The target is phosphoribosylglycinamide formyltransferase: MFRIAVLVSGNGSNLQAIIDAKKEGYLNVKIASVIADRDCFALQRAKDNGISTYLLSKKDPNFQNYLYNILTKNADLVVCAGFLSIIEKKIIDRFRNKIINIHPALLPSFGGKGMYGEKVHRKVLEYGVKISGCTVHFIDENVDCGPIIFQYALPVLDDDDVNSLSQRILVFEHQLIVEAIKLISLNKIKVEGRKVTILS

The starting design is an 88-residue minibinder: SKEEKEKRLENLVEAAYKLLRLKRAFEGKSPNFEKILKEAIEAAKKAGNKELLKLLEKILKNIKTVSPEEIQRVIDKGKEYLFERKFQ

Predicted structure:
Amino acid sequence: MFRIAVLVSGNGSNLQAIIDAKKEGYLNVKIASVIADRDCFALQRAKDNGISTYLLSKKDPNFQNYLYNILTKNADLVVCAGFLSIIEKKIIDRFRNKIINIHPALLPSFGGKGMYGEKVHRKVLEYGVKISGCTVHFIDENVDCGPIIFQYALPVLDDDDVNSLSQRILVFEHQLIVEAIKLISLNKIKVEGRKVTILS
Amino acid sequence: SKEEKEKRLENLVEAAYKLLRLKRAFEGKSPNFEKILKEAIEAAKKAGNKELLKLLEKILKNIKTVSPEEIQRVIDKGKEYLFERKFQ
């Protein structure tokens, strides 16, 4: 059975969407582990569903080594779902084109160093763009620069604030991350350089 | 009020999520499809979306013959508020 590890730092609503999709018979995968870099509610979501959890301190000098060992034992795919710590090159190399992330903007816009969580939506609103969305992409050594798998666009409304924009986008983040996992688990994605193709 | 607008948004977002779950349960042939449909009906009631509610109740009434087109129709209806001006 195809195995995923999910990396989390917070509420874990994307993790819950993955769990829900598995329960609905839509995803045929094993959630082998949920790994957090801090105590967070996502760990409770995993425990409530009988999923193995690991809490790794991001301040531990062995953090990356522990992460590497867990992932190499347990994962065919690594899913970053609100994971805020840096993944080191050794892990990226071992899992080249096997680590995905969901970002709450239309990359390459509003990505890169320091662009996470509410800050992304705040910058979107401050700039005044009319279209935002979310992006599922592979992780490489450059923050938010790996090959793109899916994007979903929706309008920024005149009366949006950070809360309303984030909530509206989050629905589609849940949809996209589940779809990406499904296609990857079925071996229906081909990666050639930066080009990602969905196979028939 | 601000509080009323935020609550309306929360209800609309919850309804949209329940519809995405409904679609996945339909495609996954989940034994829980009827339960998820009933949850989507309650979310539509809470959101005050009368058109969506009518579509969902029709699906429940004819649950054994529900089609992919009927499912897509409720998804489209439930999502439209995420694209439209909801505070005007």
């Amino acid at each position: 059975m195809f195995r995923i590890a999910v990396l989390v730092s917070g509420n874990g609503s994307n993790l819950q969407a993955i769990i829900d999709a598995k329960k609905e018979g839509y995803l045929n995968v094993k959630i082998a582990s949920v790994i957090a870099d801090r105590d967070c509610f996502a760990l409770q979501r995993a425990k409530d569903n009988g999923i193995s959890t690991y809490l790794l301190s991001k301040k531990d000098p062995n953090f990356q080594n522990y992460l590497y060992n867990i992932l190499t034992k347990n994962a065919d795919l690594v899913v970053c779902a609100g994971f805020l710590s840096i993944i080191e090159k050794k892990i990226i190399d071992r899992f080249r084109n096997k680590i995905i992330n969901i970002h709450p903007a239309l990359l390459p816009s509003f990505g890169g160093k320091g662009m996470y969580g509410e800050k992304v939506h705040r910058k979107v609103l401050e700039y005044g763009v009319k279209i935002s969305g979310c992006t599922v992409h592979f992780i490489d050594e450059n923050v938010d620069c790996g090959p793109i798998i899916f994007q979903y666009a929706l309008p920024v409304l005149d009366d949006d604030d950070v809360n309303s924009l984030s909530q509206r986008i989050l629905v589609f983040e849940h949809q996209l991350i589940v779809e990406a996992i499904k296609l990857i688990s079925l071996n229906k994605i081909k990666v050639e350089g930066r080009k990602v193709t969905i196979l028939s | 009020s601000k509080e009323e607008k935020e609550k309306r948004l929360e209800n609309l977002v919850e309804a949209a999520y329940k519809l995405l779950r409904l679609k996945r349960a339909f495609e996954g042939k989940s034994p829980n499809f009827e339960k998820i449909l009933k949850e989507a009906i309650e979310a539509a009631k809470k959101a005050g979306n009368k058109e969506l509610l009518k579509l969902l109740e029709k699906i429940l009434k004819n649950i054994k013959t529900v089609s992919p087109e009927e499912i897509q129709r409720v998804i489209d209806k439930g999502k439209e508020y995420l694209f439209e001006r909801k505070f005007q």

The binder's first helix lies against two helical stretches of the target, one bearing the acidic D20 and E24, the other V171, H174 and Q175. Its fourth helix reaches target Y152, L154, P155 and F172. Every structure and outcome here is computed, not measured. Each candidate makes substitutions in the parent, the best binder so far.

## Y17->K and G28->K

Binder Y17 hydrogen-bonds to target D20 and rests against H174, while binder G28 grazes target E24, G25 and Y26. Are Y17->K and G28->K a good or bad idea for binding?

A bad idea: predicted binding drops sharply, and no reliable pose emerges. Losing the ring or crowding the glycine's space could each be responsible.

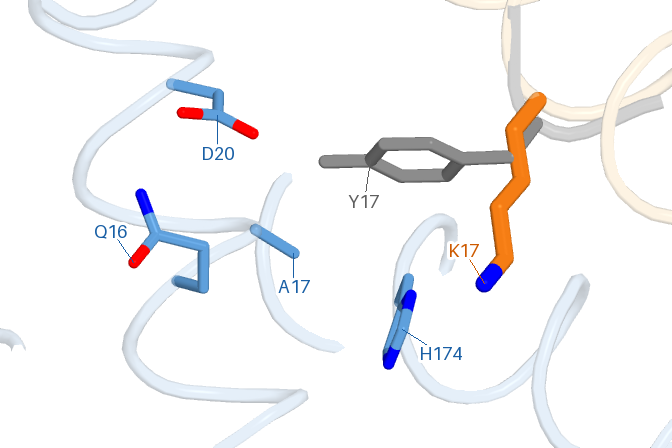
Y17->K near target D20 and H174, with the old side chain gray, the new one orange and target residues blue. In every panel, a dashed line is a polar contact in that particular model; the text goes by what most predictions agree on, which may be fewer bonds.

## K5->M, K86->L and F87->D

Binder K5 and K86 make no lasting target contact, and F87 only brushes target D159. How do K5->M, K86->L and F87->D compare with the parent?

They probably outperform it, and all carry forward. None of the new residues steadily touches the target, so any benefit seems indirect. Elsewhere, binder A16 meets target V171, and binder R24 trades its salt bridge with target E24 for contacts with V178 and the H174 backbone.

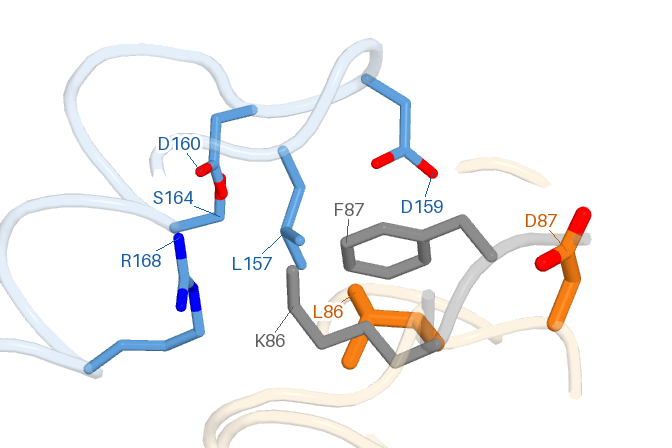
K86->L and F87->D near target L157, D159 and R168.

## R21->N

Binder R21 forms salt bridges with target D20 and E24. What does R21->N do to the bound state?

The modelled bound state is greatly destabilised. Asparagine hardly reaches target D20 and, being short and neutral, presumably cannot replace arginine's pairing with the acids.

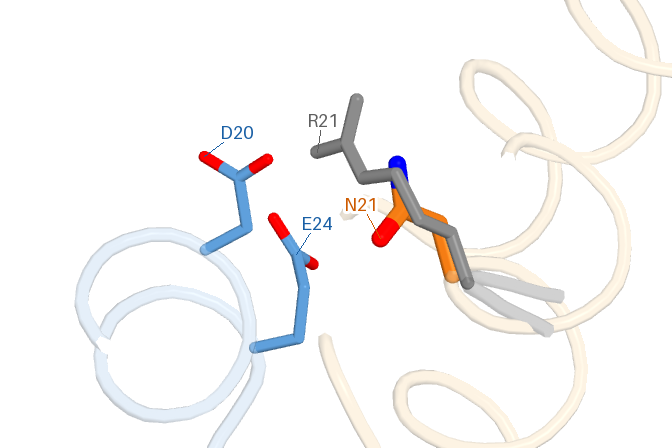
R21->N beside target D20 and E24.

## R24->E

Binder R24 lies against target E24, Y26 and V178 and hydrogen-bonds to the backbone of H174 and Q175. With R24->E, would the complex be more or less stable?

Far less stable, by prediction, with no dependable pose. Glutamate cannot donate those hydrogen bonds, and the target's nearby acids likely repel it.

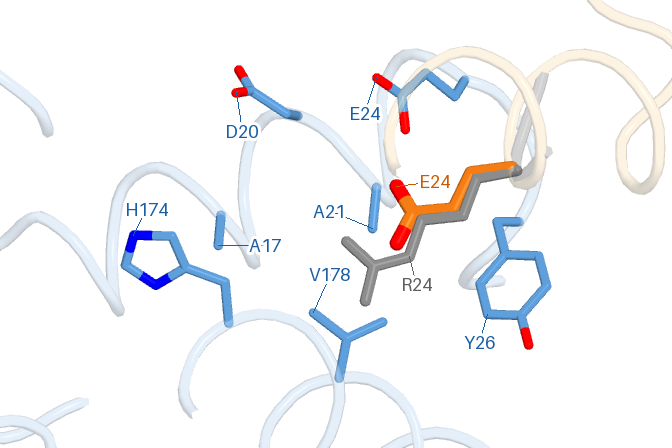
R24->E laid onto the parent's pose, near target D20, E24 and Y26.

## L9->H and K79->D

Binder L9 contacts target S164, Q167 and R168, while binder K79 touches target F172 and hydrogen-bonds to Q175. Is it a good or bad idea to make L9->H and K79->D?

A bad one, as computed binding falls. The histidine only skims target S164 and the aspartate has no steady partner, so either loss may matter.

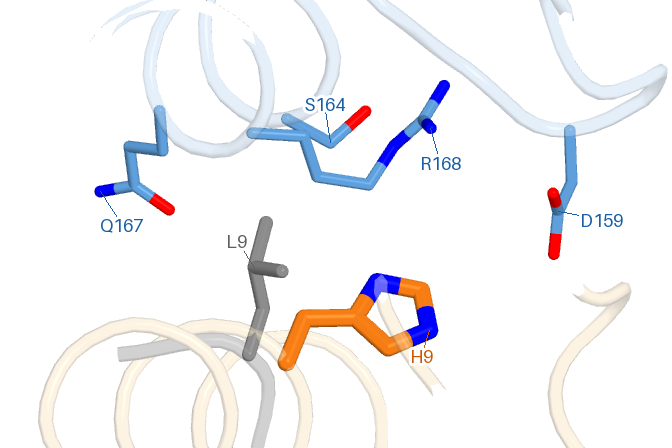
L9->H near target S164, Q167 and R168.

## E6->R, E27->L and E84->G

Binder E6 sits near the like-charged target D161, binder E27 leans on target Y26, and binder E84 grazes target L157. How do E6->R, E27->L and E84->G fare against the parent?

They probably underperform it. Arginine only brushes target N163, leucine keeps target Y26, and binder K79 loses its hydrogen bond to target Q175. Glycine may loosen the fourth helix, outweighing any relief from repulsion.

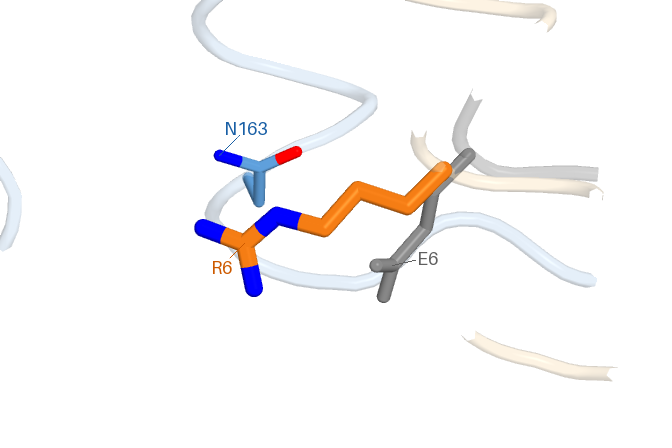
E6->R beside target N163.

## R24->V

The parent's R24 stretches from target Y26 to the backbone of H174. How would you describe the effect of R24->V on the bound state?

It is severely destabilised in the prediction, which finds no convincing pose. Valine adds no negative charge, which suggests that losing arginine's reach and contacts is costly in itself.

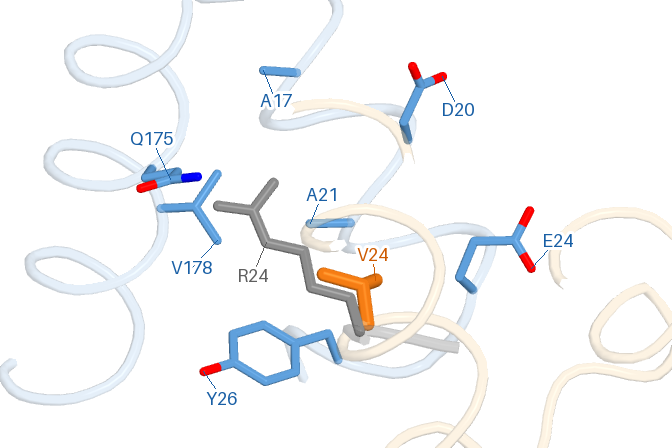
R24->V near target A21, Y26 and V178.

## Y17->R, R21->K and F83->M

Binder Y17 contacts target A17, D20 and H174, binder R21 bridges target D20 and E24, and binder F83 covers target L154 and P155. Would Y17->R, R21->K and F83->M make the complex more or less stable?

Much less stable, the model predicts. Methionine keeps the old contacts, but arginine merely grazes target V171 and lysine touches target E24 without a salt bridge. The losses around target D20 are the likelier cause.

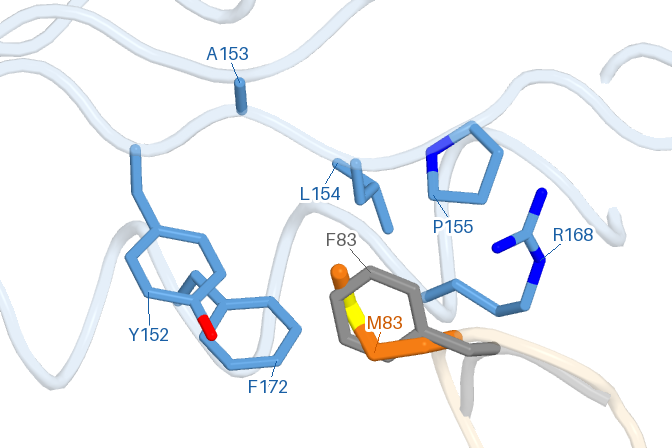
F83->M near target L154, P155 and F172.

## L20->H

Binder L20 nestles against target H174 and Q175. Is L20->H a good or bad idea?

A bad idea; predicted affinity declines. Histidine gains a hydrogen bond to target Q175 but leaves H174, and binder R24 loses its hold on target H174 and V178. A polar ring may fit here less well than leucine.

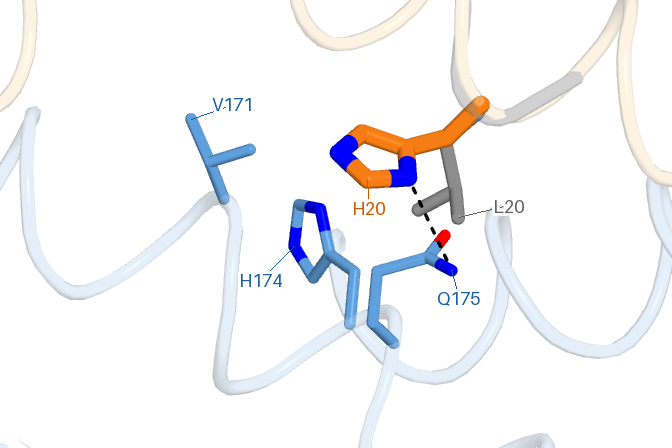
L20->H near target V171, H174 and Q175.

## R24->W

Binder R24 combines backbone hydrogen bonds to the target with packing against its E24, Y26 and V178. How does R24->W measure up to the parent?

It probably outperforms it and becomes the new parent. Tryptophan spreads across target A17, D20, A21, Y26 and V178, and its broad ring likely fills this largely nonpolar patch as glutamate and valine cannot. Binder S30 and N32 also gain hydrogen bonds to target E24.

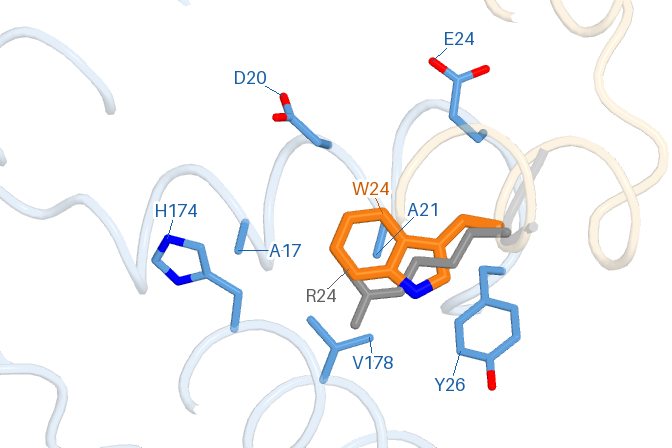
R24->W among target A17, A21, Y26 and V178.

## E10->Q, R21->N and S30->N

Binder E10 skims target Q167, binder R21 pairs with target D20 and E24, and S30, in a binder loop, hydrogen-bonds to that same E24. How do E10->Q, R21->N and S30->N affect the bound state?

The computed bound state is strongly destabilised. Binder Q10 stays peripheral and N30 keeps the hydrogen bond, but the salt bridges at position 21 vanish. That probably dominates, given how R21->N fares alone.

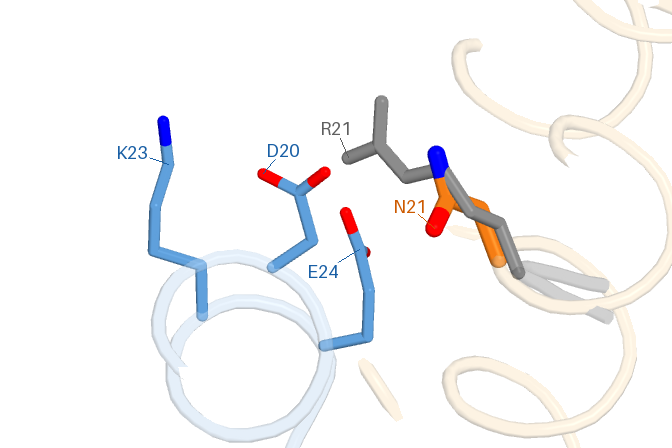
R21->N near target D20, K23 and E24.

## V13->Q and R85->L

Binder V13 rests on target Q167, and binder R85 lightly touches the target loop from L157 to D159. With V13->Q and R85->L, is the complex more or less stable?

About equally stable, by prediction, so the parent stays. Glutamine only brushes target Q167, L170 and V171, while leucine settles on target L157. A small loss and gain may cancel.

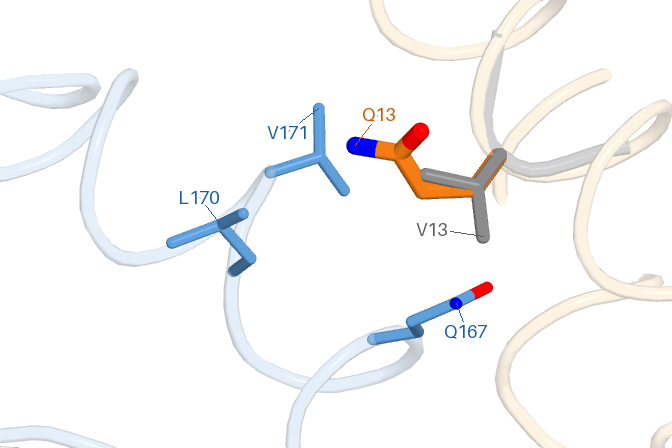
V13->Q near target Q167, L170 and V171.

## A25->F and R85->L

Binder A25 sits against target E24, and binder R85 still skirts the target's L157 loop. Are A25->F and R85->L a good or bad idea for binding?

A bad idea, with a steep fall in expected affinity. Phenylalanine keeps target E24 and leucine meets target L157 and R168, but binder Y17 loses target D20 and H174. Since the previous candidate tolerates R85->L, bulk at position 25 is the main suspect.

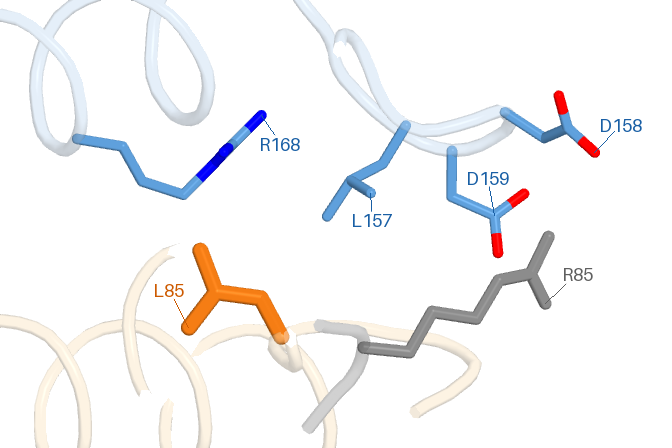
R85->L near target L157, D159 and R168.

## G28->S

Binder G28 makes only glancing contact with target E24, G25 and Y26. How does G28->S compare with the parent?

It probably matches the parent and is not kept. Serine hydrogen-bonds to the backbone of target E24 and touches G25, perhaps offset by the lost salt bridge between binder E27 and target K182.

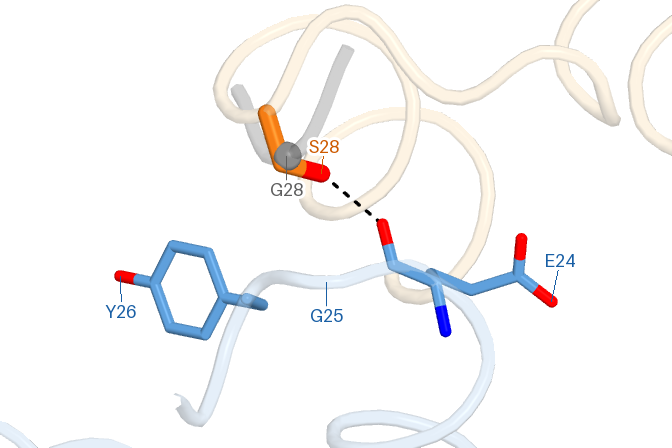
G28->S beside target E24, G25 and Y26.

## Y17->W and L82->Y

Binder Y17 touches target A17 and H174 and hydrogen-bonds to D20. Binder L82 touches target F172 and has a backbone hydrogen bond with R168. What do Y17->W and L82->Y do to the bound state?

They destabilise it in the model. Tryptophan retains target H174 and tyrosine lies against target R168 and F172, but both hydrogen bonds disappear, which may explain the decline.

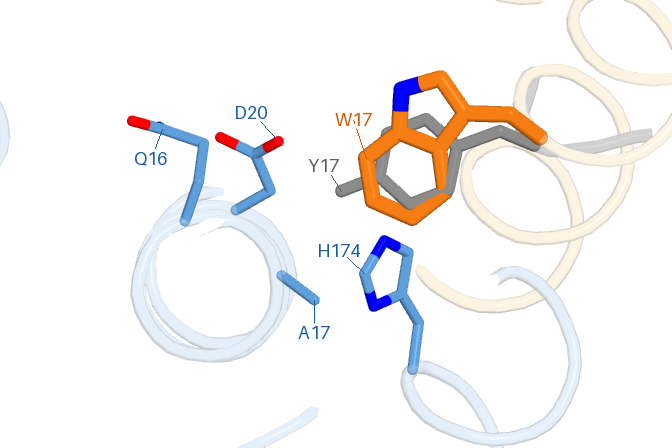
Y17->W near target A17, D20 and H174.

## N49->V and F83->K

Binder N49 sits in a loop without lasting target contact, while F83 lies across target Y152, L154, P155 and F172. Would N49->V and F83->K leave the complex more or less stable?

More stable, according to the prediction, and both are kept. Lysine only grazes target Y152, but binder L86 gains target F172 and a backbone hydrogen bond with R168, and binder Y17 reaches target V171. The binder may settle differently, though neither substitution can be credited alone.

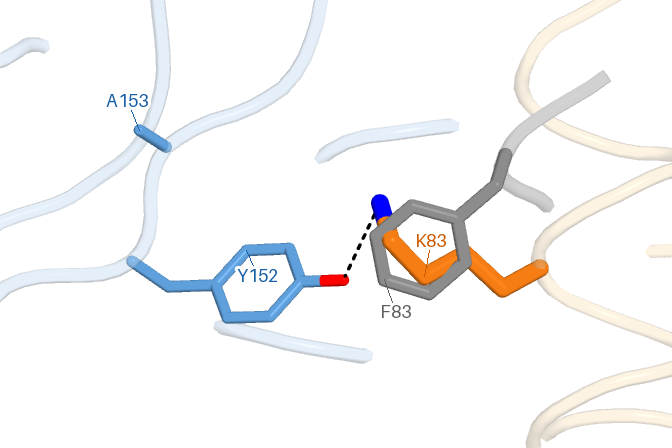
F83->K near target Y152 and A153, with the old binder laid onto the new pose.

## What the target wants

The best design carries K5->M, R24->W, N49->V, F83->K, K86->L and F87->D, and is predicted to be far better than the start: SKEEMEKRLENLVEAAYKLLRLKWAFEGKSPNFEKILKEAIEAAKKAGVKELLKLLEKILKNIKTVSPEEIQRVIDKGKEYLKERLDQ

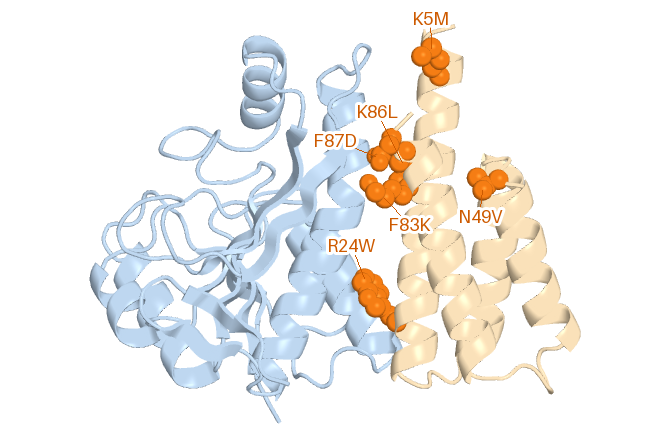
The final complex, with the target pale blue, the binder pale orange and side chains that differ from the start as orange spheres.

The predictions favor an interface carried by the binder's first helix. They prefer arginine at position 21 to pair with target D20 and E24, and a large side chain at 24, with tryptophan the best tried, to cover target A21, Y26 and V178. Leucine suits position 20, against target H174 and Q175. Tyrosine at 17 and a small residue at 25 also appear favored, though that evidence comes from combined substitutions. On the fourth helix, leucine at 86 can cover target F172, and position 83 need not be aromatic.

The predictions argue against a short or acidic residue at binder position 24, giving up the salt bridges at 21, and trading the packing at 20 for a hydrogen bond.